Student: What surface does this binder cover?

Tutor: A patch of strands and loops, mixing aromatic, aliphatic and polar side chains, on the type I-PGING CRISPR-associated protein Cas5p from Prevotellaceae.

Student: Here is the target sequence: MNETKIDLSILRKMPELDKRVVLAVRPLAPLSMVDELPGSFYKTLKHPSKKMICGLFENMLGWHFDKKMRLEIFKDMVKVRKKLNVKLEKEEFVRGSTYLPLLMDYFDISGKISLKEFKSMFNYSDLWNRGYRRSDSNKHLNGCRNIDVSLVAERYNLFSKWNDLPRKESEPKKDEWFKNNIGKIPCFYTSPTPREYIYLDAIMEIPITMDRMLAEQLLPIIKISNNCYLGNSEGWVNVEFKKEEI

And the starting binder, with 73 residues and three helices: GLLRRYWWRFERTAEKSGVTERQKERFRRWWWEFYQKLRWILETTGDEELVREQYRWHWWIFEMIVENLRKLP

The predicted pose of the binder on its target:
């Protein structure tokens, strides 16, 4: 599997957005298409964001890159664009995110999404996996109903002191604290922040103008494997392209 | 047991519906993590109501996916 070569030729040229299609999305499960970083409420969009469609297309192409490899691919894209006298810098703007969308420039949502009334909307308080090393880990620990409050207080007091230090000094101290206390941190914990879901009993149609090469690679794949995800791993959808000529 | 029987029902439905092996593996991992979640809650907290709440939610998602896959043309 790791020895399989992935075709990245789409990314070795400027996008040419001259193919019009309609992406028809049939939800197979309730969807939770959260675009914003969590605050007090995980609010779902009523249709997928451009980033979510990027992820859907990458998944179809088999582009399952870890963070290091994804950054290396992005750096190569920057070099290609530089040789064409084009700057590519906007993706650095989202540094707090674990997802860098490689296909962001290779399609546009080109018209109004056909959105029917959704059947229901509801909330669910999910259990979070141990994510204490992510940028939002403090929020998870502070809001978790099943974590030892004294452990949260200890972390707060120590990290407050260490945050006054340079990052290269404070980060090792924080890492050591997590290492020493990992046995006291639950493997799963209840988020106090509810997650909104929508149930849509209809097909959502998304008009898209996309790069010709991207369209040519996706079309045969979607005919064979057209079950995908939107929003989270529970958000199963069945998709198809309706062809449209530009 | 019962979970194994339901899992075989999913696999039969998935085969007919064009679900890839990667998708089956991802769904299997989701289900395994859910099972570990329930065990952990019960063993560490004894909170049976939380266990029942989590079970009902994940089971509804599981059943909905299987039924909607079965209904695909």
């Amino acid at each position: 599997m790791n020895e399989t070569k992935i075709d990245l030729s789409i990314l070795r040229k400027m996008p040419e957005l001259d193919k019009r299609v309609v992406l028809a999305v049939r939800p197979l499960a309730p969807l939770s298409m959260v675009d914003e970083l969590p605050g007090s409420f995980y609010k779902t969009l009523k249709h997928p964001s451009k980033k979510m469609i990027c992820g859907l297309f990458e998944n179809m192409l088999g582009w399952h890159f870890d963070k290091k490899m994804r950054l290396e691919i992005f750096k190569d894209m920057v070099k290609v664009r530089k040789k064409l006298n084009v700057k590519l810098e906007k993706e650095e703007f989202v540094r707090g995110s674990t997802y860098l969308p490689l296909l962001m420039d290779y399609f546009d949502i080109s018209g109004k999404i056909s959105l029917k009334e959704f059947k229901s909307m509801f909330n669910y308080s999910d259990l979070w996996n141990r994510g204490y090393r992510r940028s939002d880990s403090n929020k998870h620990l502070n809001g978790c109903r099943n974590i030892d409050v004294s452990l949260v207080a200890e972390r707060y007091n120590l990290f407050s002191k260490w945050n006054d230090l340079p990052r290269k000094e404070s980060e090792p101290k924080k890492d050591e604290w997590f290492k020493n206390n990992i046995g006291k941190i639950p493997c799963f914990y209840t988020s106090p922040t509810p997650r909104e879901y929508i149930y849509l009993d209809a097909i959502m149609e998304i008009p898209i103008t996309m790069d010709r090469m991207l369209a040519e690679q996706l079309l045969p794949i979607i005919k064979i494997s057209n079950n995908c995800y939107l929003g989270n791993s529970e958000g199963w959808v069945n998709v198809e392209f309706k062809k449209e000529e530009i | 047991g019962l979970l194994r029987r339901y899992w075989w029902r999913f696999e039969r439905t998935a085969e007919k519906s064009g679900v890839t092996e990667r998708q089956k593996e991802r769904f299997r991992r989701w289900w395994w993590e859910f099972y570990q979640k329930l065990r952990w809650i019960l063993e560490t907290t004894g909170d049976e109501e939380l266990v029942r709440e989590q079970y009902r939610w994940h089971w509804w998602i599981f059943e909905m996916i299987v039924e909607n896959l079965r209904k695909l043309p």

What is the evidence?

Tutor: Every structure and every shift in binding is computed, with no confirming measurement.

Student: Would you expect T20N/Q23V/R26L to help engagement?

Tutor: Loop residue Thr20 grazes the target's Ser225. On helix 2, Gln23 hydrogen-bonds to target Asn227, and Arg26 lies against target Tyr229 and Ser233. Predicted engagement seems unaffected. Asn20 and Val23 make little contact, but Leu26 finds target Trp236 in a shifted pose, perhaps compensating. The starting design remains the current lead.

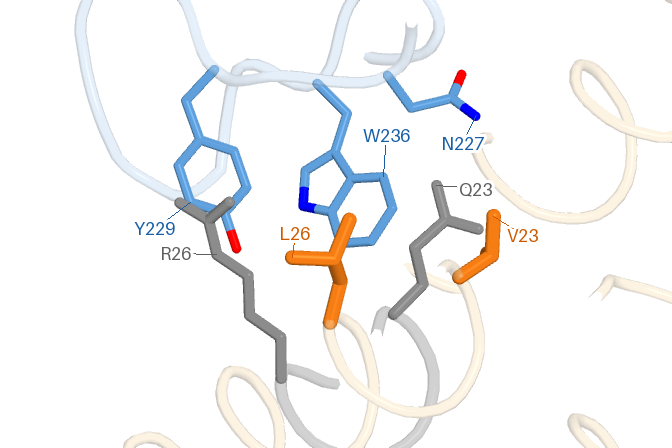
Q23V/R26L near target Asn227, Tyr229 and Trp236, with the old binder overlaid on the new pose, old side chains gray, new ones orange and target residues blue. In every panel, a dashed line is a polar contact in that particular model; only those that persist from model to model count as bonds in the text.

Student: How does R22Q compare with the current lead?

Tutor: Arg22 hydrogen-bonds to the target's His64. The variant is predicted to bind about as well. Gln22 bonds to target Ser225 instead, apparently an even trade.

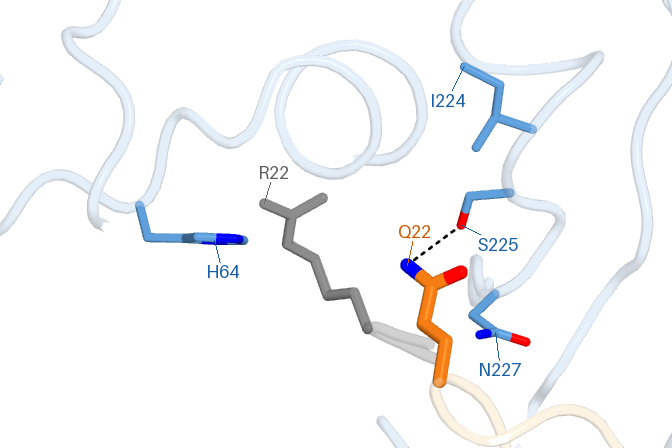
R22Q beside target His64, Ile224, Ser225 and Asn227.

Student: Judge F27S/N68E/L69M: does binding drop?

Tutor: Phe27 rests on the target's Trp236, while Asn68 and Leu69, on helix 3, hold target Leu28. Yes, predicted binding drops sharply. No reliable pose emerges; serine may leave the tryptophan poorly covered, but the three changes cannot be separated.

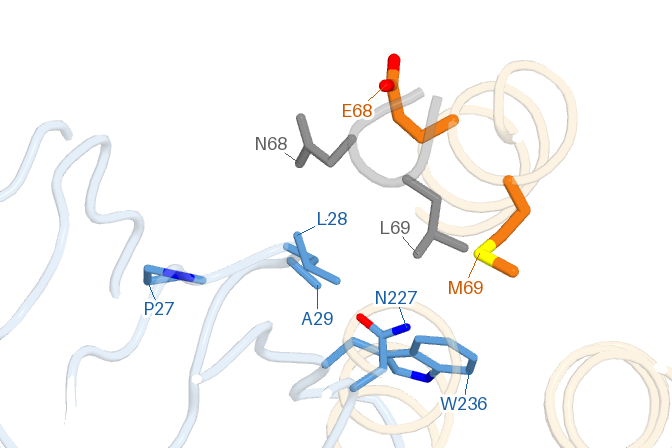
N68E/L69M laid onto the earlier pose, near target Pro27, Leu28 and Ala29.

Student: Is N68R affinity-enhancing, affinity-reducing or neutral?

Tutor: Asn68 hydrogen-bonds to the backbone of target Leu28. The prediction is neutral. Arginine bonds to the target's Pro27, Tyr199 and Leu200 and forms a salt bridge with its Asp201. The cost of immobilizing and desolvating a long, charged side chain may cancel those gains.

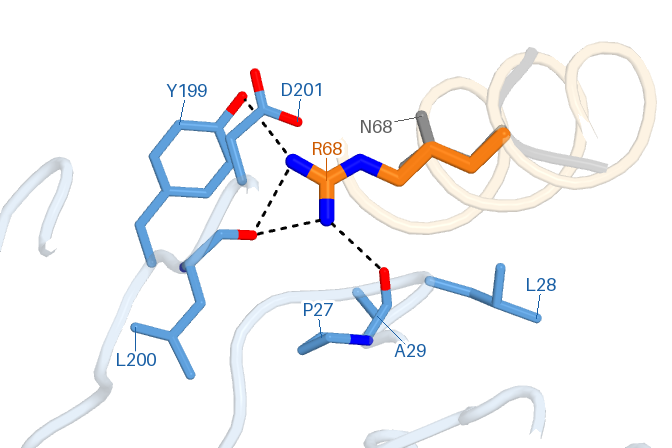
N68R among target Pro27, Leu28, Tyr199, Leu200 and Asp201.

Student: Should Q36F help the binder engage?

Tutor: Gln36, on helix 2, brushes the target's Phe188. No, modelled engagement is about the same. Phenylalanine reaches target Ile147, Trp177, Phe178 and Ile185, but the binder's Phe10, Ser17 and Val19 lose contacts, possibly offsetting that.

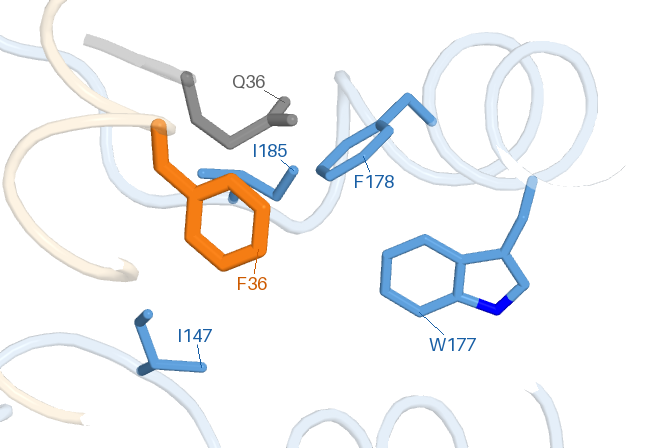
Q36F with target Ile147, Trp177, Phe178 and Ile185, the old binder overlaid on the new pose.

Student: Describe how W57Y/H58L/L72T binds.

Tutor: Trp57, on helix 3, nestles against the target's Phe122, Tyr124 and Tyr197. His58 skims that Tyr124, and Leu72, in the final loop, meets target Asn238. Predicted binding is far weaker, with no dependable pose. Tyrosine may underfill the aromatic site, though the other changes could be responsible.

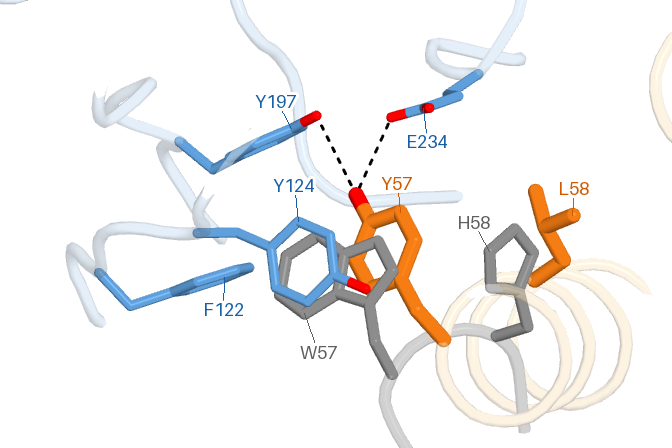
W57Y/H58L near target Phe122, Tyr124, Tyr197 and Glu234.

Student: Does binding drop with Y6W/R26Q/F27L?

Tutor: Tyr6, on helix 1, has no lasting contact; Arg26 touches target Tyr229 and Ser233, and Phe27 target Trp236. No, predicted binding climbs greatly, and this becomes the current lead. In a shifted pose, Gln26, Leu27 and Trp30 gather on the target's Trp236. Gln26 also bonds to the backbone of target Asn227, and His58 to target Glu234, while Trp6 stays unengaged. A better fit around Trp236 seems likely, but no single change can take the credit.

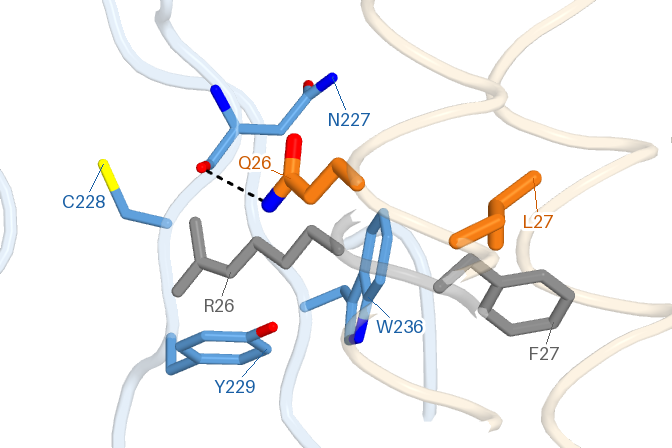
R26Q/F27L with target Asn227, Tyr229 and Trp236, the old binder overlaid on the new pose.

Student: How would you classify M64V on that lead?

Tutor: Met64, on helix 3, spans the target's Ala29, Pro30 and Tyr199. The change is computed to be neutral. Valine keeps only Tyr199, suggesting that a smaller hydrophobic residue suffices. The lead retains methionine.

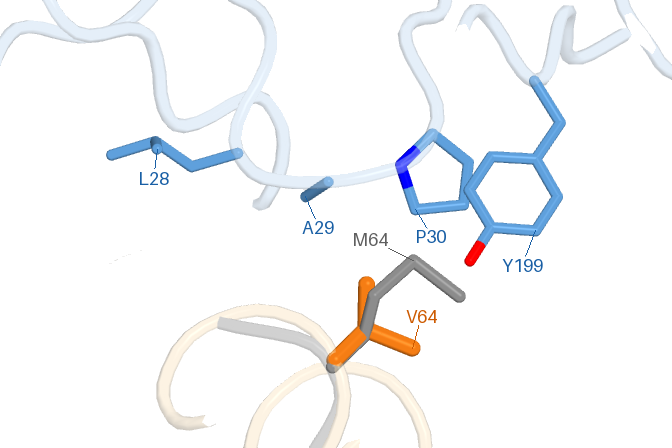
M64V with target Ala29, Pro30 and Tyr199, the old binder overlaid on the new pose.

Student: Would you expect L72H to help?

Tutor: Leu72 leans on the target's Asn238. No, it is expected to hinder engagement severely. His72 meets the target's Arg26 and bonds to Asn238 through its own backbone. Those contacts don't explain the loss, though a polar ring may fit less well than leucine.

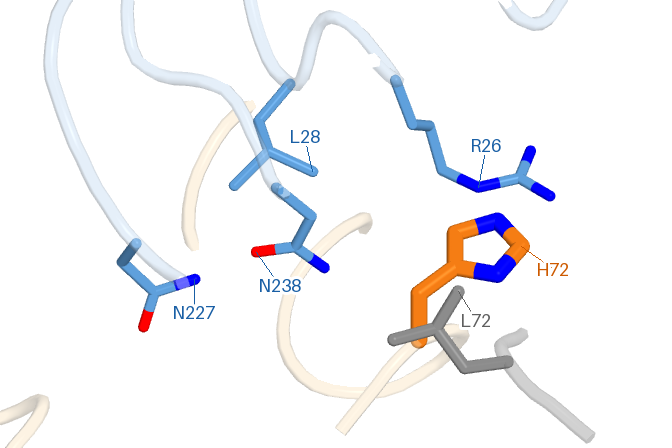
L72H near target Arg26, Leu28 and Asn238.

Student: How does R22K/H58W/L72E compare?

Tutor: Arg22 now lies on target Ile224 and Ser225, His58 bonds to target Glu234, and Leu72 touches target Asn238. Modelled binding is much weaker. Lys22 hardly reaches its partners and Trp58 disengages. Glu72 gains a salt bridge with the target's Arg26, which apparently cannot compensate.

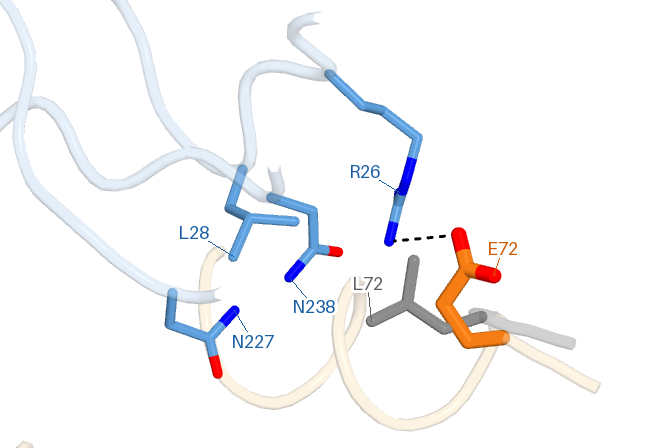
L72E near target Arg26, Leu28 and Asn238.

Student: Judge L27P/K37A/T45R: does binding fall?

Tutor: Leu27 covers target Trp236, while Lys37 and Thr45 have no stable contact in this lead. Yes, predicted binding falls steeply, leaving no trustworthy pose. Proline lacks the backbone hydrogen a helix needs, so distortion of helix 2 is plausible, though not isolated.

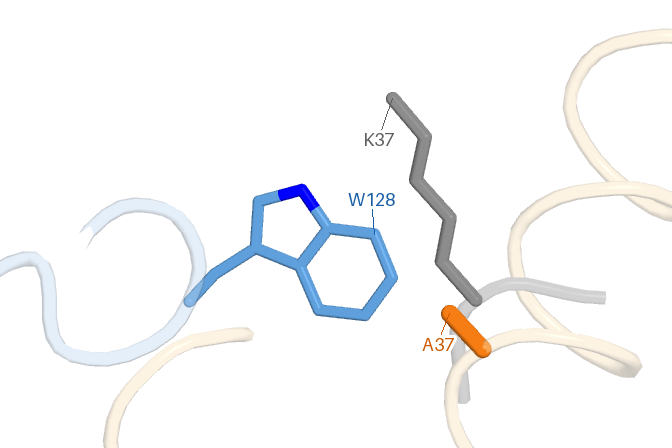
K37A laid onto the earlier pose, beside target Trp128.

Student: Classify W30F/K37A/E53N.

Tutor: Trp30 sits on the target's Trp236 and bonds to its Ser233 backbone. Lys37 is unengaged, and Glu53 grazes target Tyr124. The variant is predicted to reduce affinity. Phe30 touches target Glu234 and Trp236, but its ring cannot donate a hydrogen bond. That may outweigh Ala37 meeting target Phe188 and the Asn53 backbone bonding to Tyr124.

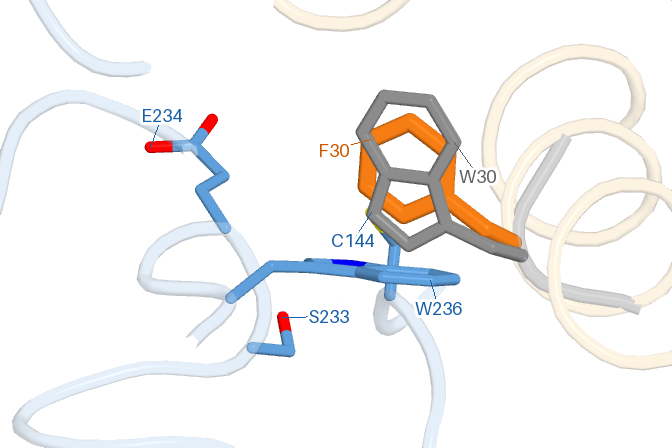
W30F with target Ser233, Glu234 and Trp236, the old binder overlaid on the new pose.

Student: Should I61L help engagement?

Tutor: Ile61, on helix 3, rests against target Glu234. Yes, it is predicted to help, and this variant becomes the current lead. Leucine keeps the same partner, but the pose shifts: Gln54 gains a hydrogen bond to target Trp128, while His58 loses its bond to Glu234. Moving the side chain's branch point may let the helix settle better.

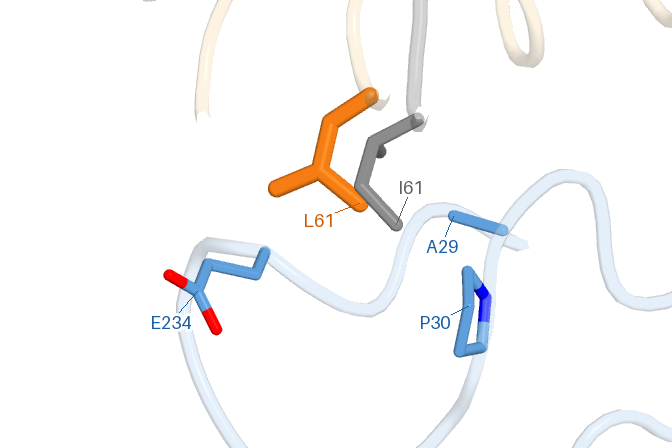
I61L beside target Ala29, Pro30 and Glu234.

Student: How does Q26S/L50F/L72Q bind relative to that lead?

Tutor: Gln26 contacts target Trp236, Leu50 target Leu127 and Tyr189, and Leu72 target Asn238. Predicted binding is weaker. Ser26 still touches Trp236 and Gln72 bonds to Asn238, but Phe50 loses Tyr189. Either that loss or polarity at position 72 could contribute.

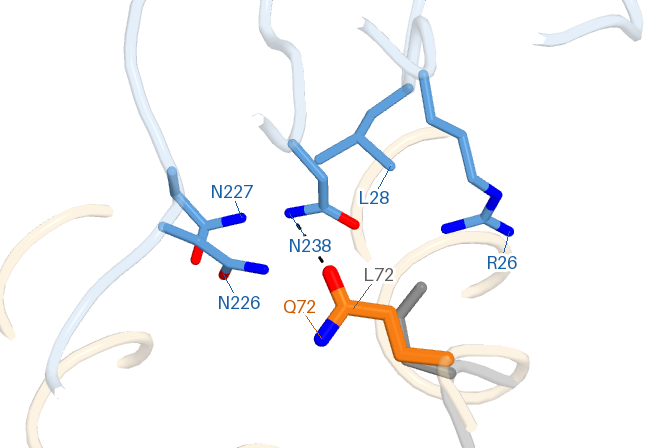
L72Q near target Arg26, Leu28 and Asn238.

Student: Does Q54W make binding drop?

Tutor: Gln54 both lies against and bonds to the target's Trp128. Yes, computed binding drops. Trp54 touches that ring without the bond, and the binder's Lys37 and Ile41, which also meet it in this lead, come away. The added bulk probably crowds them off.

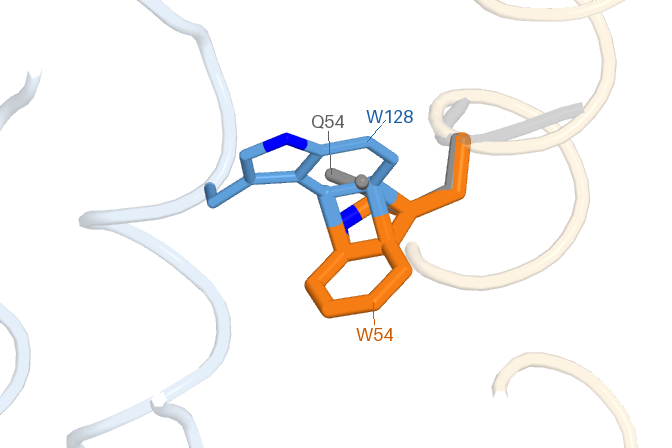
Q54W beside target Trp128, the old binder overlaid on the new pose.

Student: Is I65W enhancing, reducing or neutral?

Tutor: Ile65, on helix 3, fits against the target's Ala29 and Trp236. The prediction is strongly affinity-reducing. No convincing pose remains, suggesting there is too little room for tryptophan.

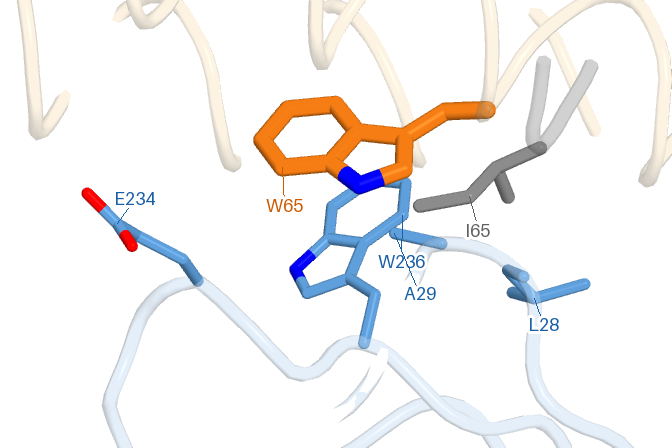
I65W among target Leu28, Ala29, Glu234 and Trp236.

Student: Would you expect E53A/L69D/L72S to help?

Tutor: Glu53 skims target Tyr124, Leu69 covers target Leu28, and Leu72 meets target Asn238. No, predicted engagement suffers badly, and the pose is uncertain. Replacing two leucines with charged or polar residues probably removes useful packing, though the effects are not separated.

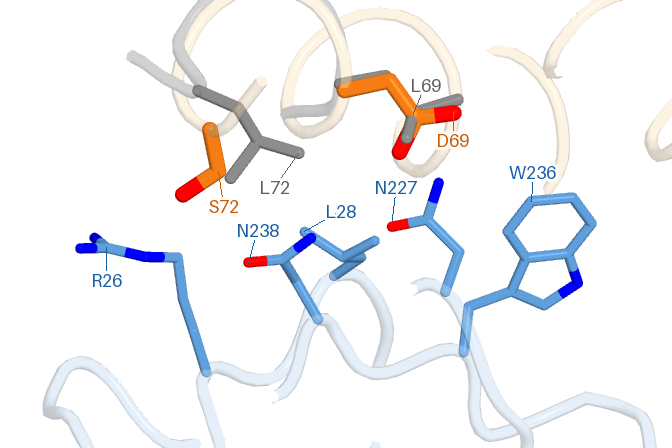
L69D/L72S laid onto the earlier pose, near target Arg26, Leu28, Trp236 and Asn238.

Student: Which design is best overall?

Tutor: The one carrying Y6W/R26Q/F27L/I61L, predicted to bind far better than the start, with a confidently modelled interface: GLLRRWWWRFERTAEKSGVTERQKEQLRRWWWEFYQKLRWILETTGDEELVREQYRWHWWLFEMIVENLRKLP

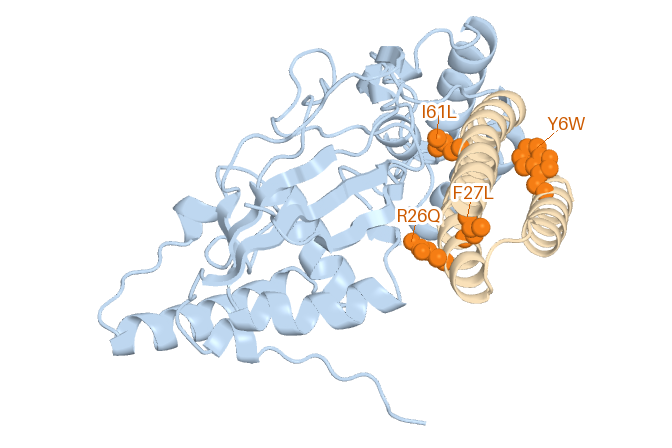
The final complex, target pale blue and binder pale orange, with side chains that differ from the start as orange spheres.

Student: So what does this target want from a binder?

Tutor: The predictions favor two helices fitted closely around the target's Trp236 and Trp128. The binder's Gln26, Leu27, Trp30 and Ile65 surround the first; its Phe34, Lys37, Ile41 and hydrogen-bonding Gln54 hold the second. Binder Trp57 covers the target's Phe122, Tyr124 and Tyr197. Leucine is favored at binder positions 61 and 72 and, judging only from combined changes, at 27, 50 and 69. Positions 22, 64 and 68 each tolerate an alternative.

The predictions argue against tryptophan at 54 or 65, polar residues at 72, and probably charge at 69 or proline within helix 2. Added hydrogen bonds and salt bridges do not by themselves raise predicted affinity; side-chain size and shape appear to matter more.